# Designing a minibinder for a Microcystis DUF4352 domain-containing protein

Target sequence: MKKGFFRWLPILALTIALSSNFYQNHDDIAQARNSRRVSNGFAFEIQNCNKDNNSVVCTFMVANLGEVRDLYFYPKDSIIIDSTGKQLKGSEGRIGGIGRDMVWVRDMPSRVPINGKILFKGNLPGRIVYLRLVGPGFSVEWR

Starting binder: MSLEAYRELKRFYDEHYDVFKAFQEKFFEEKEKSGKLSPEGRAFLDLMEAMDRIFDEYEEKEQ

This is the structural model for those sequences.
Amino acid sequence: MKKGFFRWLPILALTIALSSNFYQNHDDIAQARNSRRVSNGFAFEIQNCNKDNNSVVCTFMVANLGEVRDLYFYPKDSIIIDSTGKQLKGSEGRIGGIGRDMVWVRDMPSRVPINGKILFKGNLPGRIVYLRLVGPGFSVEWR
Amino acid sequence: MSLEAYRELKRFYDEHYDVFKAFQEKFFEEKEKSGKLSPEGRAFLDLMEAMDRIFDEYEEKEQ
């Protein structure tokens, strides 16, 4: 026996989702578009950066927008800067389960997003105001 | 491999990071241009994967 309130739930969810997506999408899309960068056919999107007294860990998604190819990423060429002007270089990172202070993904499939992260060792006391990720053939930055 | 041997390998790698990076960039560009990896490039990448596995194993033992 099907319940009548079950048919009303999809209508309410659609209405709320449309309204929330409209206002949230205008603000979140602007923030999400500002969080997405493309360089050399790789699309990067910062998910978040979490810091403590000893380190900062930023997570991101990366996708190959072109044909299958290799991706290389250099945490040690990457930098993060806070509002006090303090700068840290990356110490290690991973894309998927691969990498350390040099990161590589062989034969990265087309348009498959892969989780990545980068670790910056050190204390970053202020608000993060700049991030740059660097590898062969790409450099992406967020201000 | 012994812990002493690991530490010497890690020191050598860290001391010559720019050389390893230059080779990685060289073989990356080679594969991008030609679509294939030379025997030298394959050997280099195999070395890097072996070192990465060793460093991962011993990093847990160090702390």

All structures and binding changes here come from a structure prediction model and its assessment of each interface, not from measurements.

## 1. F28L

In the starting binder, the first reference, F28 on helix 1 rests against target D70, Y72 and P136. What does F28L do?

Prediction: The modelled interface deteriorates, and the swap is dropped. No reliable pose emerges, perhaps because leucine cannot cover the surface that a flat ring does.

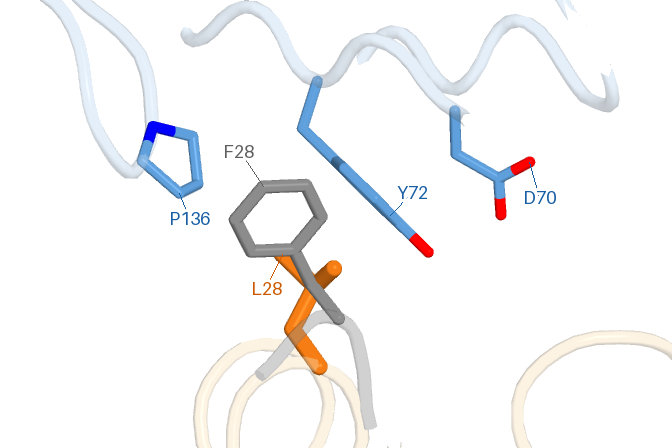
F28L beside target D70, Y72 and P136, with the old side chain gray, the new one orange and target residues blue. Here and below, any dashes link polar atoms that lie close in one sampled model; the text goes by what most predictions agree on, which may be fewer bonds.

## 2. D14E

Binder D14, on helix 1, lies near another negative charge, target D101. How does D14E fare?

Prediction: Expected binding is about the same, so the reference stands. Glutamate makes no consistent target contact, suggesting that the repulsion costs little.

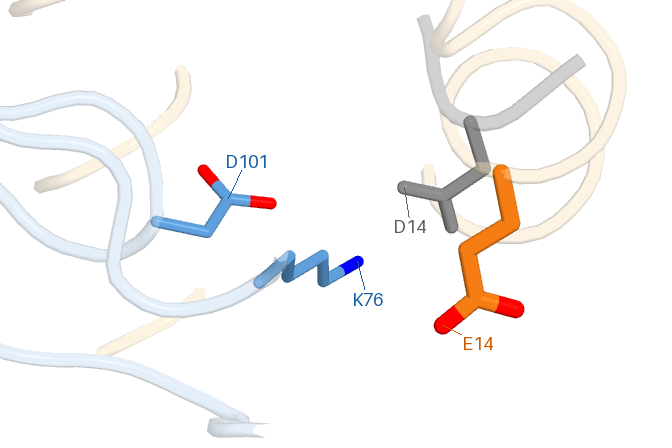
D14E with target K76 and D101.

## 3. F20D

On binder helix 1, F20 only grazes target M102. What follows from F20D?

Prediction: This design is expected to be a far weaker binder and is set aside. It cannot be placed confidently on the target. A charge may be costly in these nonpolar surroundings, or aspartate may destabilize the helix.

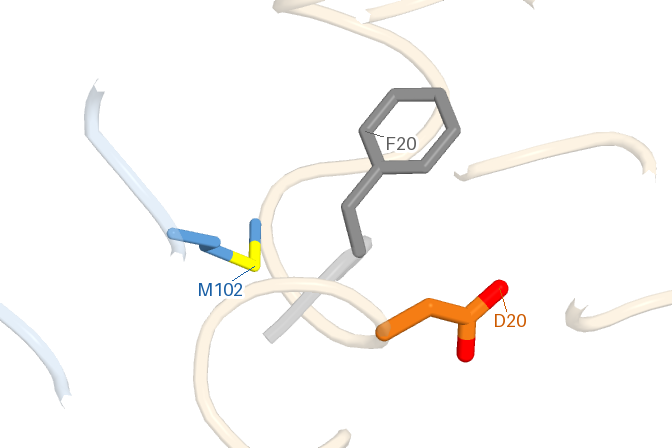
F20D near target M102, with the variant laid onto the earlier design's pose.

## 4. F28Y

What if F28Y adds a hydroxyl to the binder ring that meets target D70, Y72 and P136?

Prediction: The modelled interface holds steady, and F28 stays. Tyrosine keeps those contacts and also reaches target W104, so either ring appears to serve.

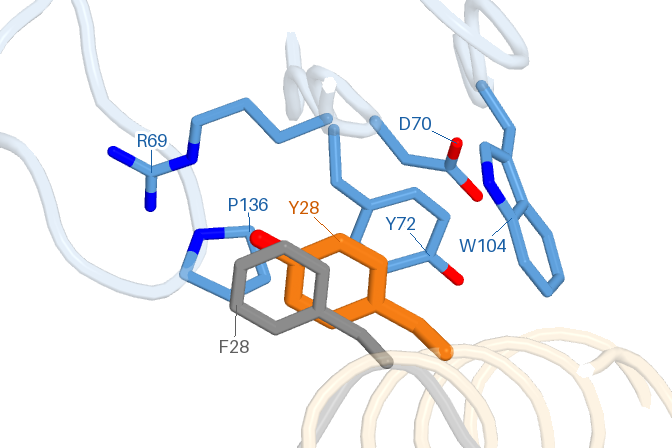
F28Y among target R69, D70, Y72, W104 and P136.

## 5. K21Y

Binder K21, on helix 1, touches target Y74 and M102 and forms a salt bridge with D77. What comes of K21Y?

Prediction: Little changes in expected binding, and the reference keeps K21. Tyrosine retains the packing and hydrogen-bonds to target D77, which may offset the lost bridge. Binder E25 loses touch with target Y74.

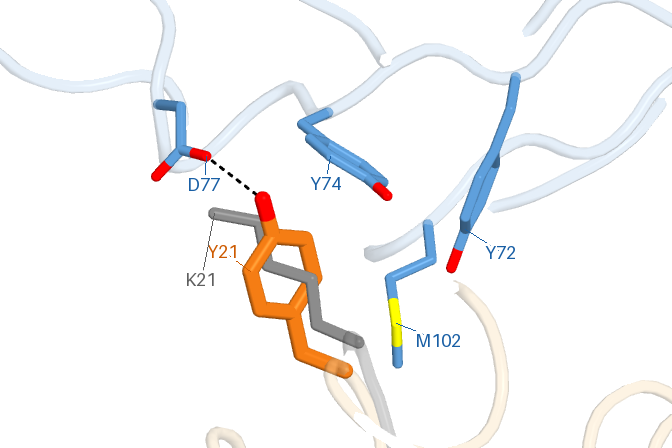
K21Y with target Y72, Y74, D77 and M102.

## 6. M48K

From binder helix 2, M48 leans on target M102. How does M48K affect the interface?

Prediction: The modelled interface improves, making this design the reference. Lysine still meets target M102 and adds a salt bridge to D101, the likely source of the gain. Binder Q24 gains a hydrogen bond to target M102's backbone and binder K31 reaches target W104, while binder Y17 loses its bond to target D101's backbone.

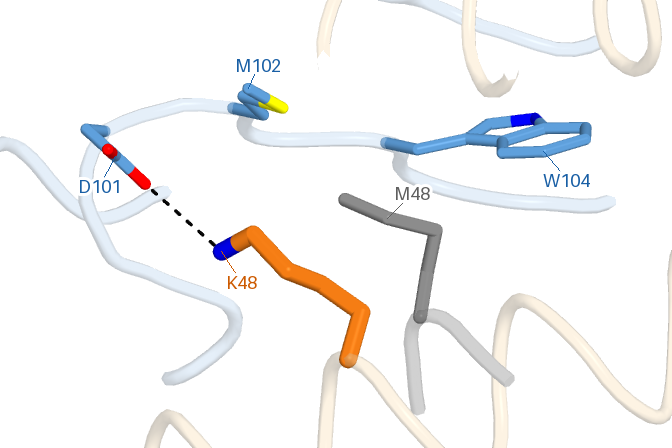
M48K beside target D101, M102 and W104.

## 7. E25V

In this reference, E25 on binder helix 1 touches and hydrogen-bonds to target Y74. What happens with E25V?

Prediction: A weaker binder is expected, so E25 remains. Valine touches target Y74 without the hydrogen bond. Its short, branched side chain, poorly suited to helices, may offer nothing in return.

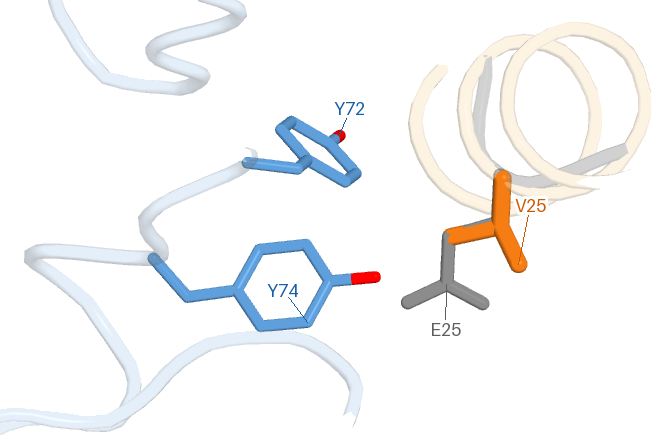
E25V near target Y72 and Y74, with the old binder laid onto the new pose.

## 8. Q24G

Binder Q24, on helix 1, contacts target Y72, M102 and W104, hydrogen-bonding to Y72 and the M102 backbone. What does Q24G bring?

Prediction: The design is expected to be a stronger binder and becomes the reference. Glycine merely brushes target Y72 and W104. Binder K31 loses target W104, and binder D56 no longer sits near the like-charged target E92. These contacts do not readily explain the gain; removing bulk might let the surfaces settle together.

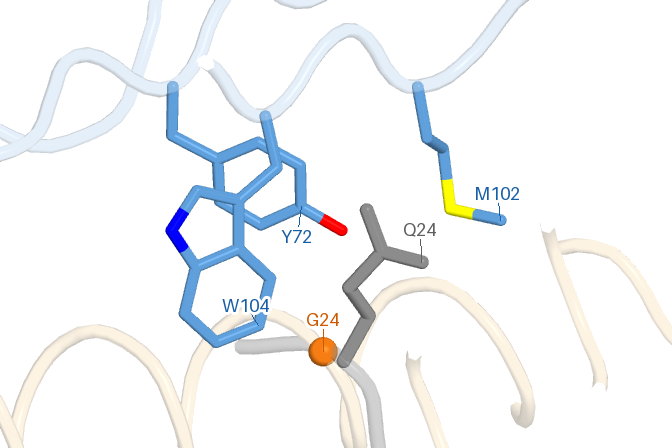
Q24G with target Y72, M102 and W104.

## 9. F28V

Binder F28 now lies against target D70, L71, Y72, W104 and P136. How does F28V compare?

Prediction: The modelled interface deteriorates, and the ring stays. Valine reaches only target Y72 and W104. The lost coverage probably outweighs binder Y17's restored hydrogen bond to target D101's backbone.

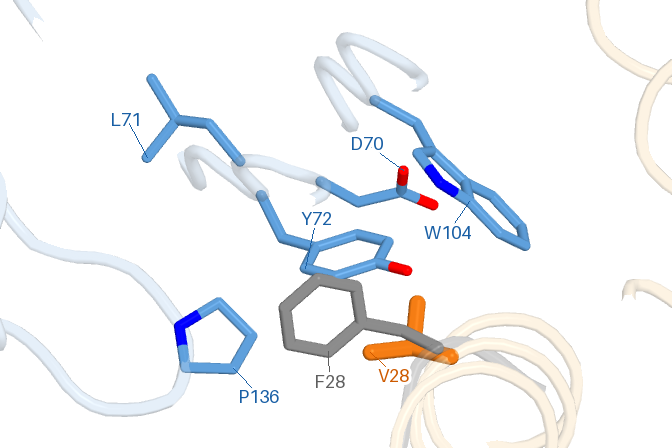
F28V among target D70, L71, Y72, W104 and P136.

## 10. L45I

On binder helix 2, L45 sits against target W104 and R106. What is the effect of L45I?

Prediction: Expected binding is similar, leaving the reference in place. Isoleucine meets the same partners, apparently supplying equivalent nonpolar bulk.

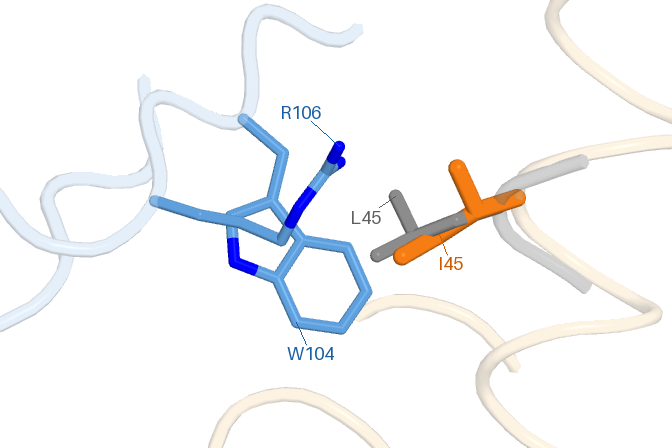
L45I beside target W104 and R106.

## 11. R42Q

Binder R42, on helix 2, puts its positive charge near target R106. How does R42Q turn out?

Prediction: The modelled interface is essentially unchanged, and the swap is not kept. Glutamine replaces the repulsion with a hydrogen bond to target R106, but water may blunt both interactions.

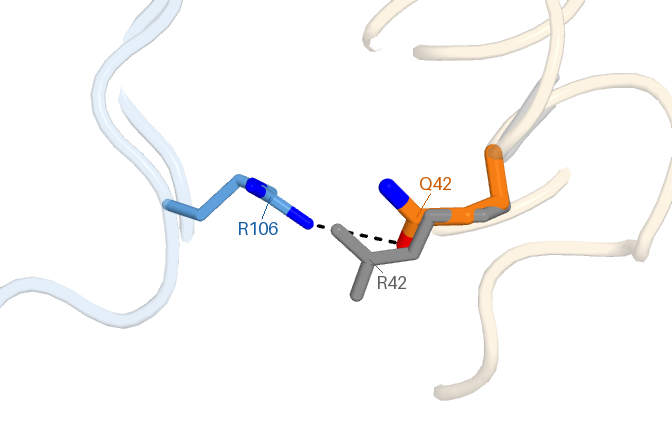
R42Q with target R106.

## 12. E25L

Binder E25 now rests on target P136. What results from E25L?

Prediction: The modelled interface improves, and this design takes over as reference. Leucine also touches target P136, so no new partner explains the gain. It plausibly suits proline's nonpolar ring better than glutamate, and a helix better than the valine tried on an earlier reference.

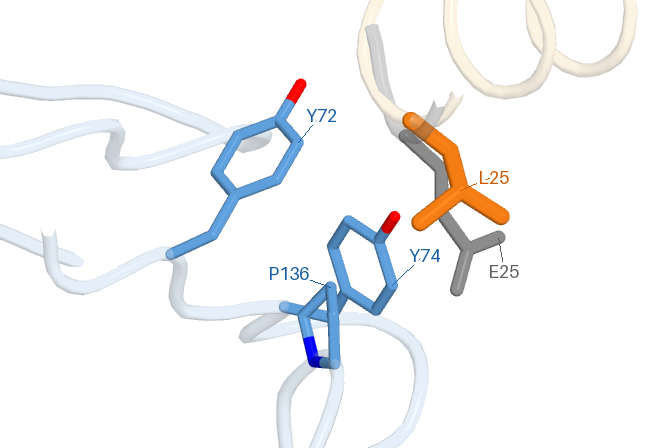
E25L near target Y72, Y74 and P136.

## 13. F28Y

With G24 and L25 in place, binder F28 contacts target D70, Y72, W104 and P136. What does F28Y do here?

Prediction: Expected binding stays level, and F28 is retained. Tyrosine covers the same residues, suggesting that the ring is what matters. Binder E32 gains a hydrogen bond to target D70's backbone but also approaches its negative charge.

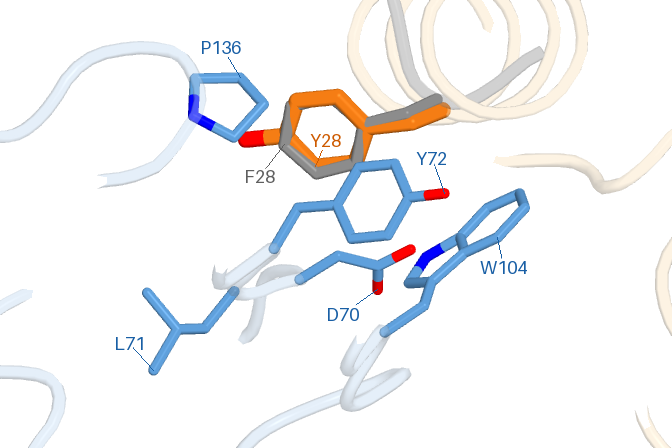
F28Y among target D70, L71, Y72, W104 and P136.

## 14. F20Y

Binder F20 still has only glancing contact with target M102. How does F20Y fare?

Prediction: The modelled interface neither improves nor deteriorates appreciably, so the reference stands. Tyrosine settles more fully against target M102, which seems to add little.

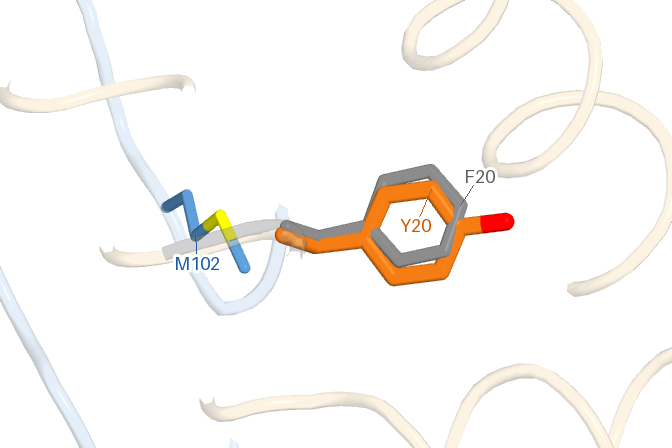
F20Y beside target M102.

## 15. L37Y

In the binder's loop, L37 touches target W104. What follows from L37Y?

Prediction: A comparable binder is expected, and L37 stays. Tyrosine trades target W104 for D70 and R106, hydrogen-bonding to D70. Binder F44 meets target W104, binder D46 forms a salt bridge with target R106, and binder F55 meets target R100. These additions may only balance what leucine provides.

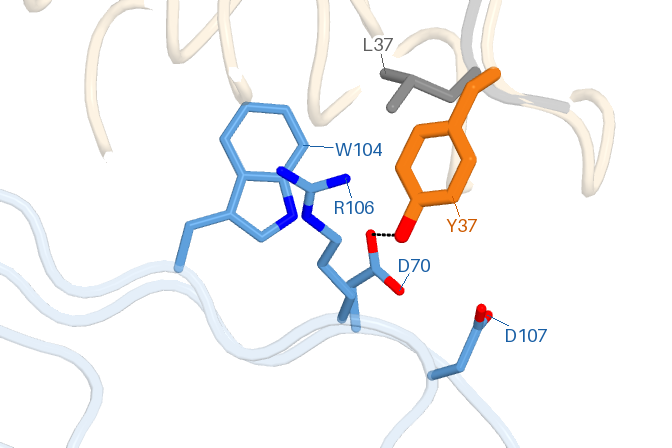
L37Y with target D70, W104, R106 and D107.

## 16. F20V

What if F20V removes the binder ring that skims target M102?

Prediction: Expected binding hardly moves, and the reference is kept. Valine rests against target M102, suggesting that this position needs a largely nonpolar side chain but not necessarily a ring.

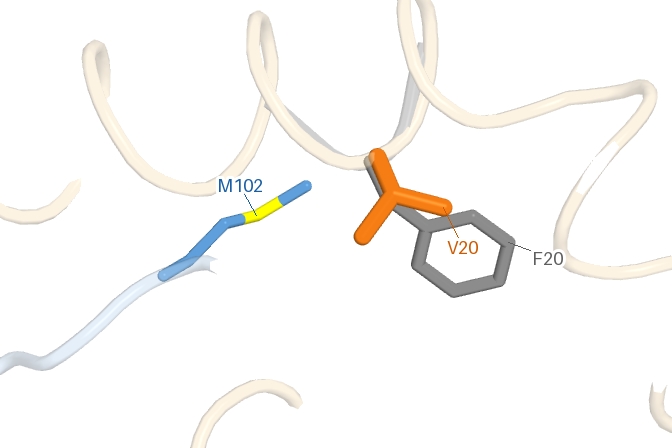
F20V near target M102.

## What does this target want from a binder?

The best design carries Q24G, E25L and M48K. Its interface is confidently modelled, and it is expected to be a far stronger binder than the start.

Final binder: MSLEAYRELKRFYDEHYDVFKAFGLKFFEEKEKSGKLSPEGRAFLDLKEAMDRIFDEYEEKEQ

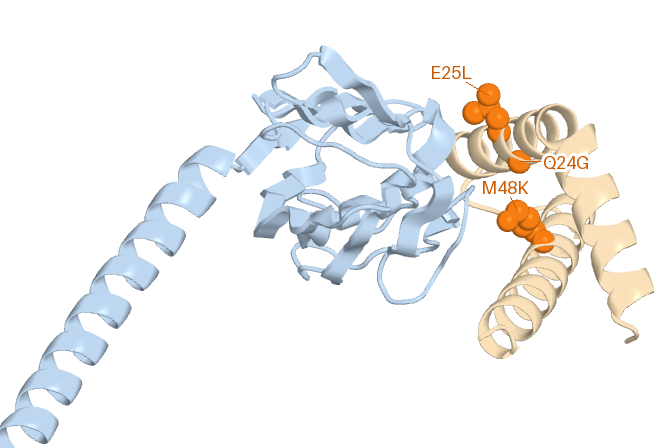
The final complex, with the target pale blue, the binder pale orange and side chains that differ from the start as orange spheres.

The predictions favor an aromatic ring at binder position 28, spanning target D70, Y72, W104 and P136. Nearby, they prefer glycine to glutamine at binder position 24, and leucine at 25 against target P136. Binder F27, K31, L37 and L45 surround target W104.

At binder position 48, they favor lysine, which both touches target M102 and pairs with D101. Binder Y13 and Y17 also engage target D101. Further salt bridges join binder K21 to target D77, binder K31 to target D70 and D107, binder E32 to target R69, binder D56 to target R94 and R100, and binder E59 to target R100. Of these, only the K21 bridge is tested, and tyrosine serves about as well there.

The predictions argue against leucine or valine at binder position 28, valine at 25 and especially aspartate at 20, where phenylalanine, tyrosine and valine all fit. Adding contacts or separating like charges does not by itself ensure a better modelled interface.